Scientist: A lone histidine sits among the glycines of a loop at this site, just past the end of a helix. The target is a death-on-curing family toxin of a type II toxin-antitoxin system from Candidatus Roizmanbacteria, possibly just one domain of it. The binder is an antibody Fv.

The target sequence is MGKPFRILQTNKKEIVVINLSLEQILLIHEDQINSYGGSHGLQDVALFESAVYRSHATFGGIDLYPSIYEKAGALVHSLLLNHPFVDGNKRTAMASMLVFLEINGYLFSATQKELVKTALSIENKKWNIKQISLWLQKHSKKIRR

The starting design is VH: QVQLVQSGAEVKKPGSSVKVSCKASGGSISKHGVSWVRQAPGQGLEWMGWIVPITGKKNYAQKFQGRVIITADESSNTAYMELNSLKSEDTAVYYCAKKVLRIIVIIGGLDYRYEVIWGQGTMVTVSS VL: DIVLTQTPLSLPVSLGDQASISCRSSQSANKYNLSNLVHWYLQKPGQSPKLLIYKTSYRASGVPDRFSGSGSGTDFTLKISRVEAEDLGVYFCSQPDSNNIITFGAGTKLELK

Backbone model:
């Protein structure tokens, strides 16, 4: 049985960022491998943990990646560059970014070709987190005000 | 809800081949792998192989490598298992099965369901 | 390939008994490889197998809470707190490897004394 539906009140401004857990990203990875093939498994647990927690980073109590788009950018950038899985790193990083946006109330839209091109640009170090953030902002809508 | 419906029972002679079909309804065959598992009378379950229909990637159990061909046809929403050079030891019920991990994304959270859907089985009898 | 060793192969019980079935794996399972976790199936006579417990300890939809799974590393256990007539049949443990190659245990027949 899934979680009950809840209507968000627009006049309440206690917006808390919902981060994906290690287990949730492992489930996303399993889904990508089961859906499209490849081998399961992490090749580096520490690089996996580092990539997931990068988007949560603070300095002096202040988020290093304060916007939703910057947090999503940090997540996808770190997963692609740390390459923590045996297989499916691109798919998992892109899917995790999209799921992160959606659980925080943002709907992302781009073609499959554009998603692949962007993943390659990040891996080839042509895009930094700021560039990813701007691209995400361009392609996203907030679902509710 | 996905259902898997298999082709009917077959009686075969040694040395021949059999091709069992597994048609999905209520959902697509394309996403998530389809496994084939057999069970000889009074015996346990034996995994034969697997295909991911959307990519065509497949693996076979080493015991069946060279004798089994697993395929899928997305247009008919059907997976197939062909077993060649049949012997009496191949007499078994043949099952298709589909492991489905469903990730449910909602505003405020993420949940999941894990399901394994089995076909009804196809009896293949190999006898002289 | 993974080897799963189920014990016992036959488990005679009376209705209302507690039952315990063991599965030992040649490959360790851990929390960072969710796809390698052990699953449990029940097969009643003339039926397809049916998922009971997935990923070591989670009950599948519609499975009564008298069924529980536990284990870590290489040792896994299925328990039935009070056996009912509908629980009789053959229980299989199963473990996928990293390439989704699936191993089944030999099965445990739960039957009346």
């Amino acid at each position: 049985m899934g979680k009950p539906f809840r209507i968000l009140q627009t006049n309440k401004k206690e917006i808390v960022v919902i981060n994906l857990s290690l287990e949730q990203i492992l489930l996303i990875h399993e889904d990508q491998i089961n859906s499209y093939g490849g081998s399961h498994g992490l090749q580096d647990v520490a690089l996996f943990e580092s990539a997931v927690y990068r988007s949560h980073a603070t300095f002096g109590g202040i988020d290093l990646y304060p916007s939703i788009y910057e947090k999503a950018g940090a997540l996808v950038h770190s997963l692609l560059l740390n390459h923590p899985f045996v297989d499916g790193n691109k798919r998992t990083a892109m899917a995790s970014m999209l799921v992160f946006l959606e659980i925080n109330g943002y709907l992302f839209s781009a073609t499959q070709k554009e998603l692949v091109k962007t993943a390659l640009s990040i891996e080839n170090k042509k895009w930094n987190i700021k560039q990813i953030s701007l691209w995400l902002q361009k392609h996203s809508k907030k679902i509710r005000r | 809800q996905v259902q898997l419906v298999q082709s009917g029972a077959e009686v075969k002679k040694p040395g021949s081949s059999v091709k069992v079909s597994c048609k999905a309804s209520g959902g697509s065959i394309s996403k998530h792998g389809v496994s084939w598992v057999r069970q000889a009378p009074g015996q346990g379950l034996e995994w034969m192989g697997w295909i991911v229909p959307i990519t065509g990637k497949k693996n076979y159990a080493q015991k069946f490598q060279g004798r089994v061909i697993i395929t899928a046809d997305e247009s008919s929403n059907t997976a197939y298992m062909e077993l060649n050079s049949l012997k009496s030891e191949d007499t078994a019920v043949y099952y298709c099965a589909k492991k489905v991990l469903r990730i449910i994304v909602i505003i405020g959270g993420l949940d999941y369901r894990y399901e394994v859907i089995w076909g009804q089985g196809t009896m293949v009898t190999v006898s002289s | 390939d993974i080897v799963l060793t189920q014990t016992p192969l036959s488990l005679p019980v009376s209705l209302g008994d507690q039952a315990s079935i063991s599965c030992r794996s040649s490959q360790s399972a851990n929390k960072y490889n969710l796809s390698n976790l052990v699953h449990w199936y029940l097969q009643k006579p003339g039926q397809s197998p049916k998922l009971l417990i997935y990923k070591t300890s989670y009950r599948a939809s519609g499975v009564p809470d008298r069924f529980s799974g536990s284990g870590s590393g290489t040792d896994f256990t299925l328990k039935i707190s009070r056996v009912e007539a509908e629980d009789l049949g053959v229980y299989f443990c199963s473990q996928p490897d990293s390439n989704n190659i699936i191993t089944f245990g030999a099965g445990t027949k739960l039957e009346l004394k």

Colleague: Every structure and binding outcome here comes from a prediction model, not from measurement. Numbering runs sequentially along each chain. Binder residues carry VH or VL, and unlabelled ones belong to the target.

That histidine is H40, held by VL S35, VL S98 and VL N100. VH CDR-H3 lies along the helix bearing L27, I28, E30 and D31 and reaches over to V99 and I103, while VH CDR-H2 covers Y36.

Scientist: In the first trial, is VH D111E + VL S98V predicted to outperform the starting design?

Colleague: No, it underperforms. VH 111, in CDR-H3, has no steady target contact as either acid. VL V98, in CDR-L3, keeps the serine's packing and backbone hydrogen bond with H40, and VL Y58 gains a hydrogen bond to E23. These contacts don't explain the decline, and neither replacement can be singled out.

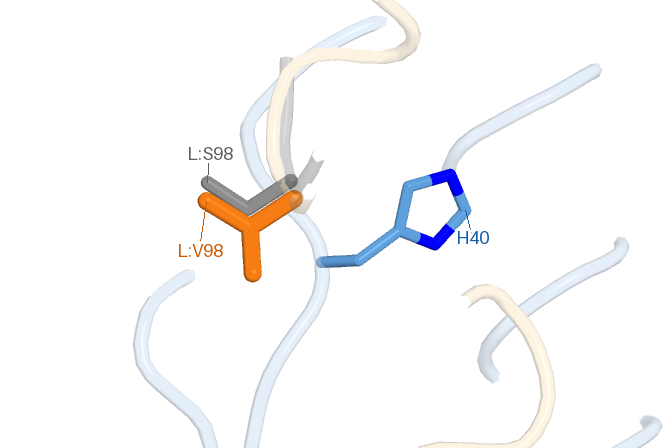
VL S98V beside H40, with the old side chain gray, the new one orange and target residues blue. Here and below, any dashes link polar atoms that lie close in one sampled model; the text goes by what most predictions agree on, which may be fewer bonds.

Scientist: Is predicted binding preserved with VL Y32L + VL S98Q?

Colleague: No, it's greatly reduced. VL Y32, in CDR-L1, packs against L42 and V45 and hydrogen-bonds to E49, whereas leucine only grazes L42. VL Q98 keeps the backbone bond with H40 and adds another to that residue's backbone. VL L34 also loses L26 and L27, and VH H32 loses N34. I suspect the missing tyrosine, but this pair can't establish that.

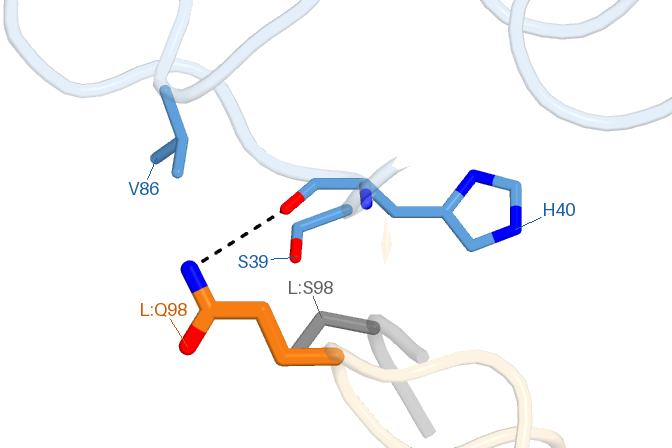
VL S98Q with the target's S39, H40 and V86.

Scientist: Would you call VL Y32G alone a gain or a loss?

Colleague: Seemingly a large loss in predicted binding, and the model no longer places the binder with confidence. Glycine offers neither a ring for L42 and V45 nor a hydroxyl for E49, so the tyrosine probably anchors this edge.

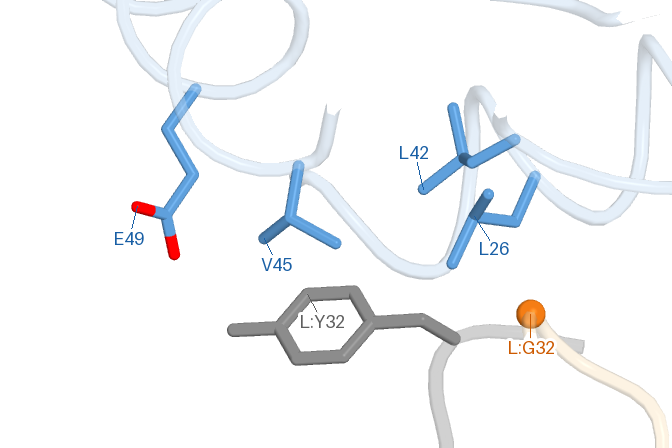
VL Y32G laid onto the earlier design's pose, with L26, L42, V45 and E49.

Scientist: Estimate whether VL D97Q improves, impairs or maintains binding.

Colleague: It likely maintains predicted binding. Either residue at this CDR-L3 position only brushes H40, which may be why the charge matters little. VL N100 trades a hydrogen bond to N34 for one to the G38 backbone, and VL N99 loses its bond to S39. The starting design stays.

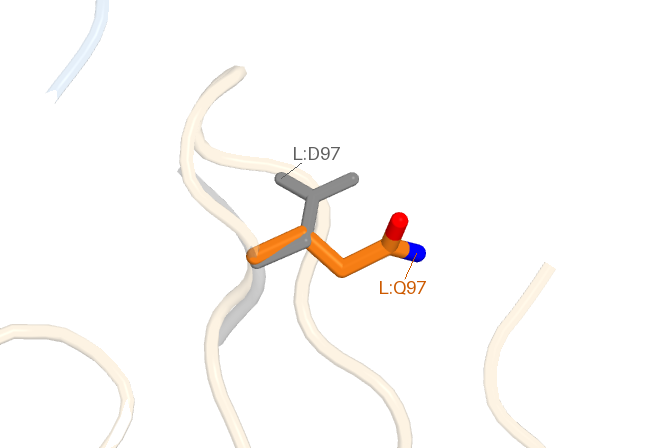
VL D97Q, with no target residue close enough to be drawn.

Scientist: Does VH G109D outperform the best design so far?

Colleague: No, they are predicted to perform alike. Glycine and aspartate both make only marginal contact with I103, so this spot in CDR-H3 seems to have room for a side chain without using it. VL S35 loses its hydrogen bond to H40 at no evident cost.

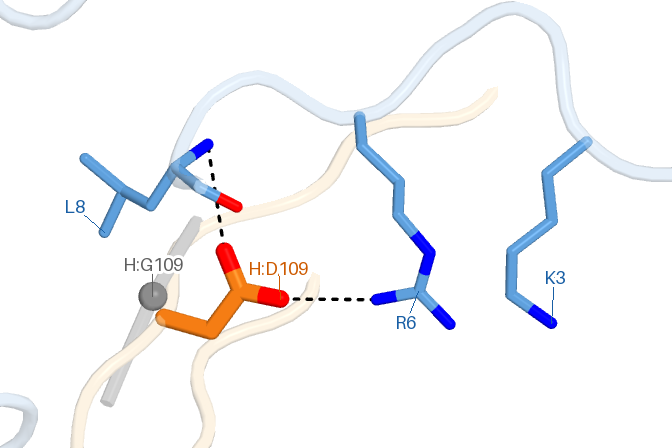
VH G109D with the target's K3, R6 and L8.

Scientist: Is binding preserved with VL Y32F?

Colleague: No, the prediction is reduced binding. Phenylalanine lacks the hydroxyl for E49, and the ring leaves L42 and V45 for V86 in an altered pose. VL L34 loses L27, and VL S35 loses E30 and its bond to H40, despite new hydrogen bonds from VH Y114 to E30 and VL Y58 to E23. I infer that the hydroxyl helps seat the ring, and that a ring alone is still better than the smaller residues tried.

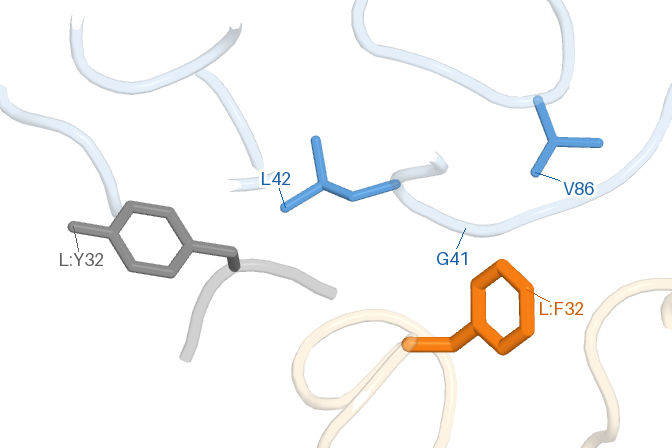
VL Y32F with G41, L42 and V86, the old binder laid onto the new pose.

Scientist: In your view, is VL Y58F a gain or a loss?

Colleague: Seemingly neither, a wash in the model. This CDR-L2 tyrosine only skims E23, and phenylalanine has no steady contact. VL S35 again drops its bond to H40. The same chemical change appears cheap where the hydroxyl has no firm partner.

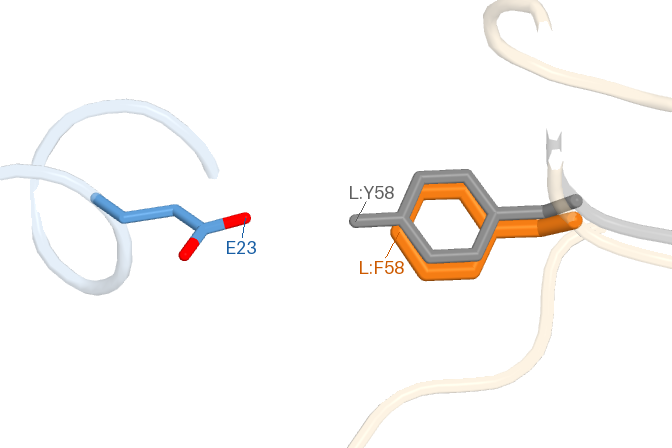
VL Y58F near the target's E23.

Scientist: What is your estimate for VH V105Y + VH G108I?

Colleague: It likely impairs predicted binding. In CDR-H3, VH V105 rests on V99 and E102, while tyrosine rests on V99 and I103. VH G108 has a backbone hydrogen bond with I103, which isoleucine loses while only grazing I18. VH I107 also comes off G105, although VH L110 gains a backbone bond to Q24. Added bulk may distort the loop, but either replacement could be responsible.

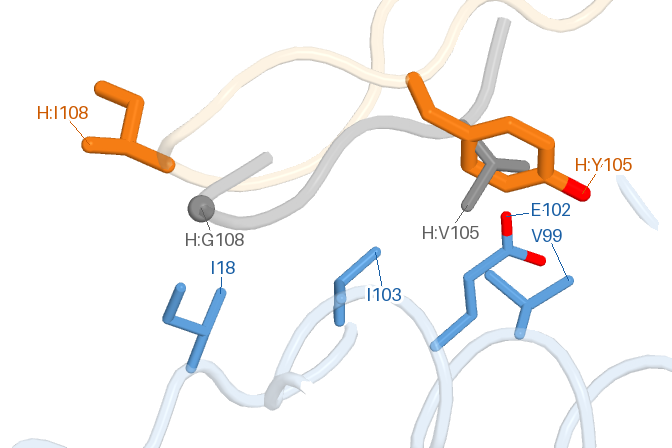
VH V105Y + VH G108I with the target's I18, V99, E102 and I103.

Scientist: Does VL N99Y beat the best design so far?

Colleague: No, their predicted binding is alike. This CDR-L3 asparagine hydrogen-bonds to S39, and tyrosine lies against the same serine instead. Either kind of contact seems to serve, and the starting design still stands.

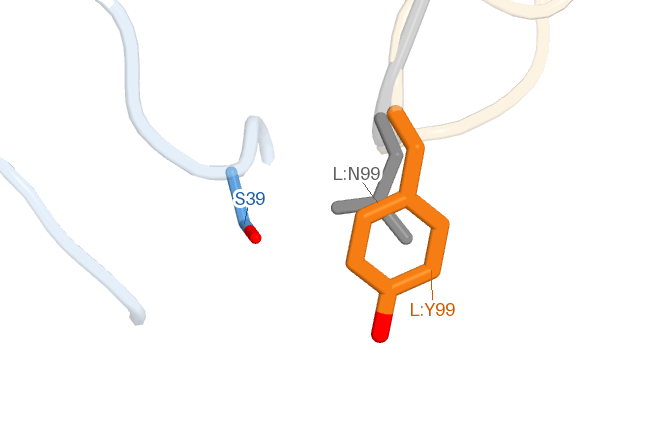
VL N99Y beside the target's S39.

Scientist: Is binding preserved with VL L34P?

Colleague: Preserved and improved, the model predicts, so this becomes the best design so far. The CDR-L1 leucine touches L26 and L27, and proline keeps only L26, so contacts don't account for the gain. Proline restricts the backbone and might steady the loop carrying VL Y32, but that is an inference.

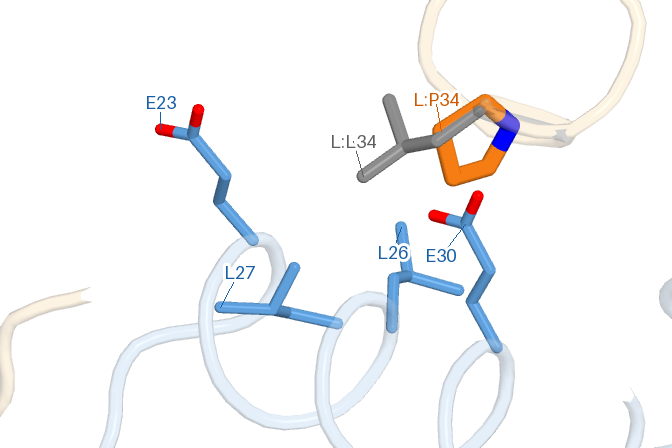
VL L34P with the target's E23, L26, L27 and E30.

Scientist: On that background, is VH L101I a gain or a loss?

Colleague: Seemingly a gain in predicted binding, and it is carried forward. Both CDR-H3 side chains sit against L27, E30 and D31. The differences lie elsewhere: VH G33 regains its backbone bond with N34, and VH V52 and VH T55 regain contact with Y36, all present at the start, while VH K31 leaves S35. Isoleucine branches closer to the backbone, which may settle VH differently on the helix.

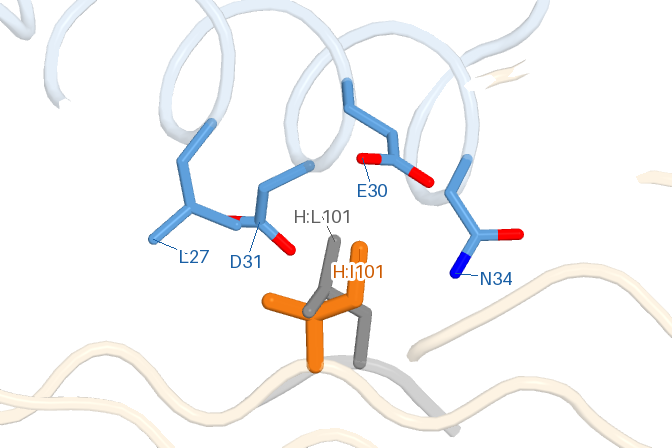
VH L101I with the target's L27, E30, D31 and N34.

Scientist: Estimate the effect of VH I54V.

Colleague: It likely maintains predicted binding and isn't adopted. Both residues at this CDR-H2 position lean on Y36, so the extra carbon of isoleucine seems dispensable.

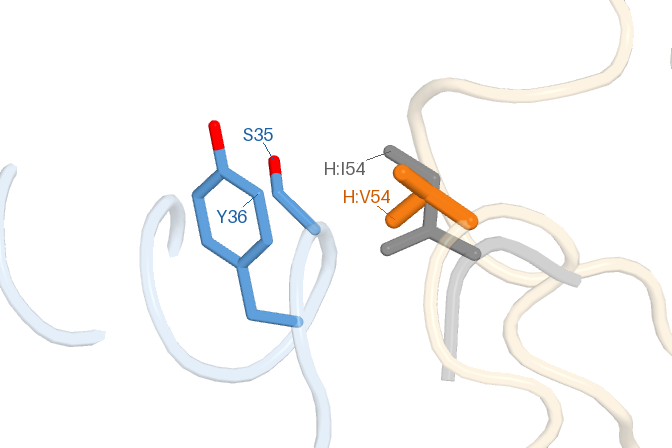
VH I54V with the target's S35 and Y36.

Scientist: Does VH I106D + VH L110F outperform the best design so far?

Colleague: Yes, it is predicted to, and both CDR-H3 replacements are kept. In the preceding design, VH L110 only brushes L20, Q24, L27 and V99. Phenylalanine packs against these and I28 too, and VH V105 picks up I103. VH 106 stays at the fringe of E102 and I103 as either residue. A larger ring filling a mostly hydrophobic hollow is the plausible reason, though no trial separates the pair.

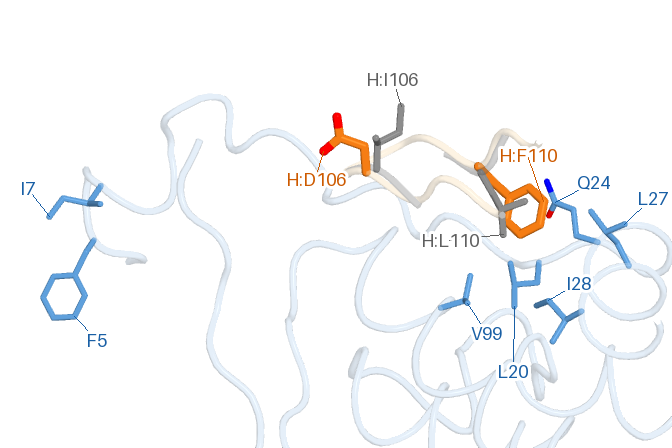
VH I106D + VH L110F with the target's F5, I7, L20, Q24, L27, I28 and V99.

Scientist: Is binding preserved with VH R102E?

Colleague: Yes, essentially preserved in the prediction, so the design stays as it is. Neither residue at this CDR-H3 position steadily touches the target, which probably lets it tolerate a charge reversal. Elsewhere, VH Y114 gains packing with L27 and VL S98 loses packing with H40.

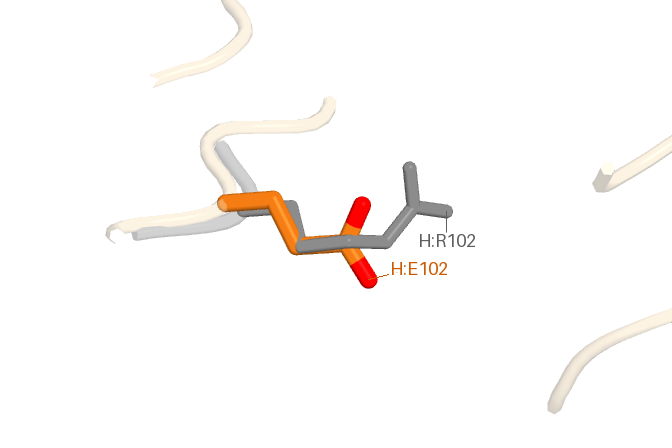
VH R102E, with no target residue near enough to be shown.

Scientist: Would you judge VH Y112F + VH Y114R a gain or a loss?

Colleague: Seemingly a large loss in predicted binding. Both sit in CDR-H3. VH 112 covers L27 with either ring. VH Y114 packs against E30 and hydrogen-bonds to it, and arginine forms a salt bridge there instead. Meanwhile VH K99 loses its own salt bridge to E30, along with its packing and backbone bond with N34. New bonds from VH H32 to S35 and VL N100 to N34 don't compensate. Arginine may displace the lysine, though the hydroxyl missing from VH 112 could also matter.

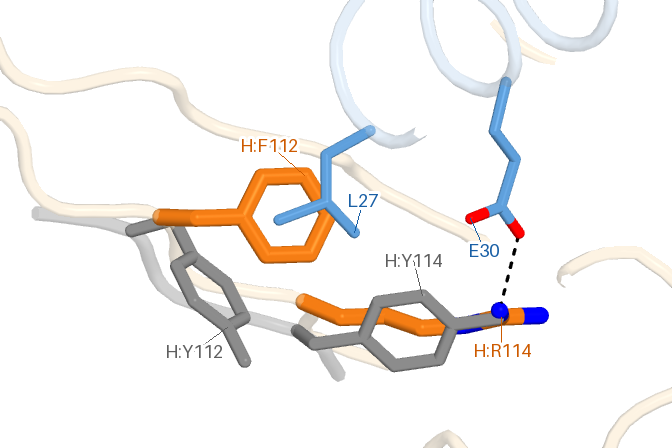
VH Y112F + VH Y114R with the target's L27 and E30.

Scientist: What do you estimate for VH I54V, now that VH D106 and VH F110 are present?

Colleague: Again it likely maintains predicted binding and isn't kept. Valine still meets Y36 as isoleucine does, and VH K57 gains contact with G37 to no clear benefit.

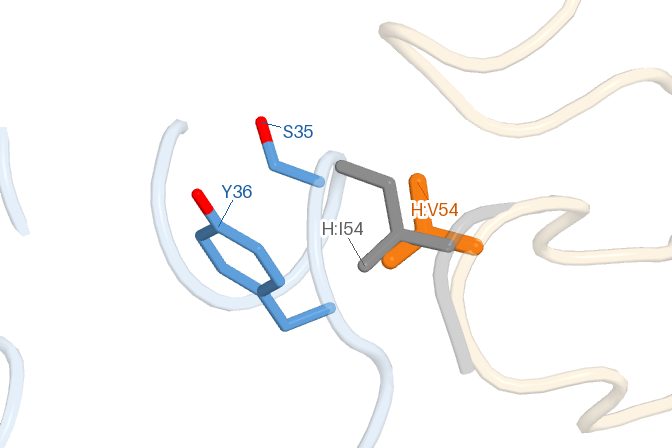
VH I54V on the newer background, with S35 and Y36.

Scientist: Does VH H32N outperform the best design so far?

Colleague: No, the model has them performing alike. This CDR-H1 histidine hydrogen-bonds to D31 and packs against N34, while asparagine only skirts D31, N34 and S35. Those contacts apparently add little.

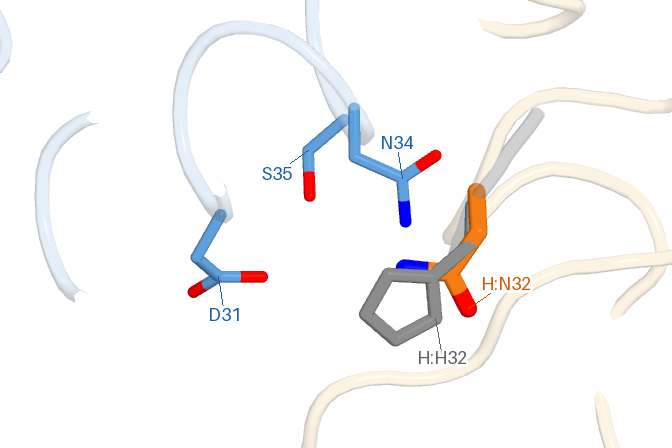
VH H32N with the target's D31, N34 and S35.

Scientist: Which design is best overall?

Colleague: The one carrying VL L34P + VH L101I + VH I106D + VH L110F. Its predicted binding is far better than the starting design's, and its interface is modelled with confidence.

Its sequence is VH: QVQLVQSGAEVKKPGSSVKVSCKASGGSISKHGVSWVRQAPGQGLEWMGWIVPITGKKNYAQKFQGRVIITADESSNTAYMELNSLKSEDTAVYYCAKKVIRIIVDIGGFDYRYEVIWGQGTMVTVSS VL: DIVLTQTPLSLPVSLGDQASISCRSSQSANKYNPSNLVHWYLQKPGQSPKLLIYKTSYRASGVPDRFSGSGSGTDFTLKISRVEAEDLGVYFCSQPDSNNIITFGAGTKLELK

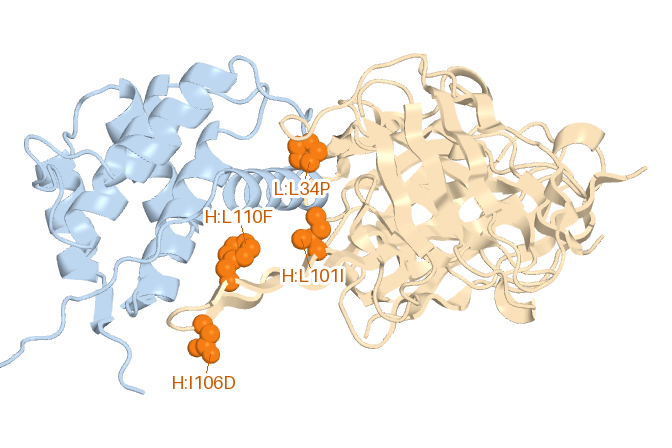
The whole final complex, with the target pale blue, the binder pale orange and side chains that differ from the start as orange spheres.

Scientist: So what does this target want from a binder?

Colleague: The predictions favor hydrophobic cover along the helix, with isoleucine at VH 101 and phenylalanine at VH 110 against L20, L27, I28 and V99, the latter tested only alongside VH D106. They favor tyrosine at VL 32, with its ring on L42 and V45 and its hydroxyl on E49, and proline at VL 34.

In the best model, E30 is met by VH K99, VL K55 and VH Y114, H40 by VL S35, VL S98 and VL N100, and Y36 by CDR-H2, where isoleucine or valine serves at VH 54. Single replacements at VH 32, 102 and 109 and at VL 58, 97 and 99 make little predicted difference.

The predictions argue against removing the ring or hydroxyl at VL 32. On the evidence of paired replacements only, they also caution against enlarging VH 105 and VH 108 together, and against swapping the VH 112 and VH 114 tyrosines for phenylalanine and arginine, where a new salt bridge to E30 comes at the cost of an existing one.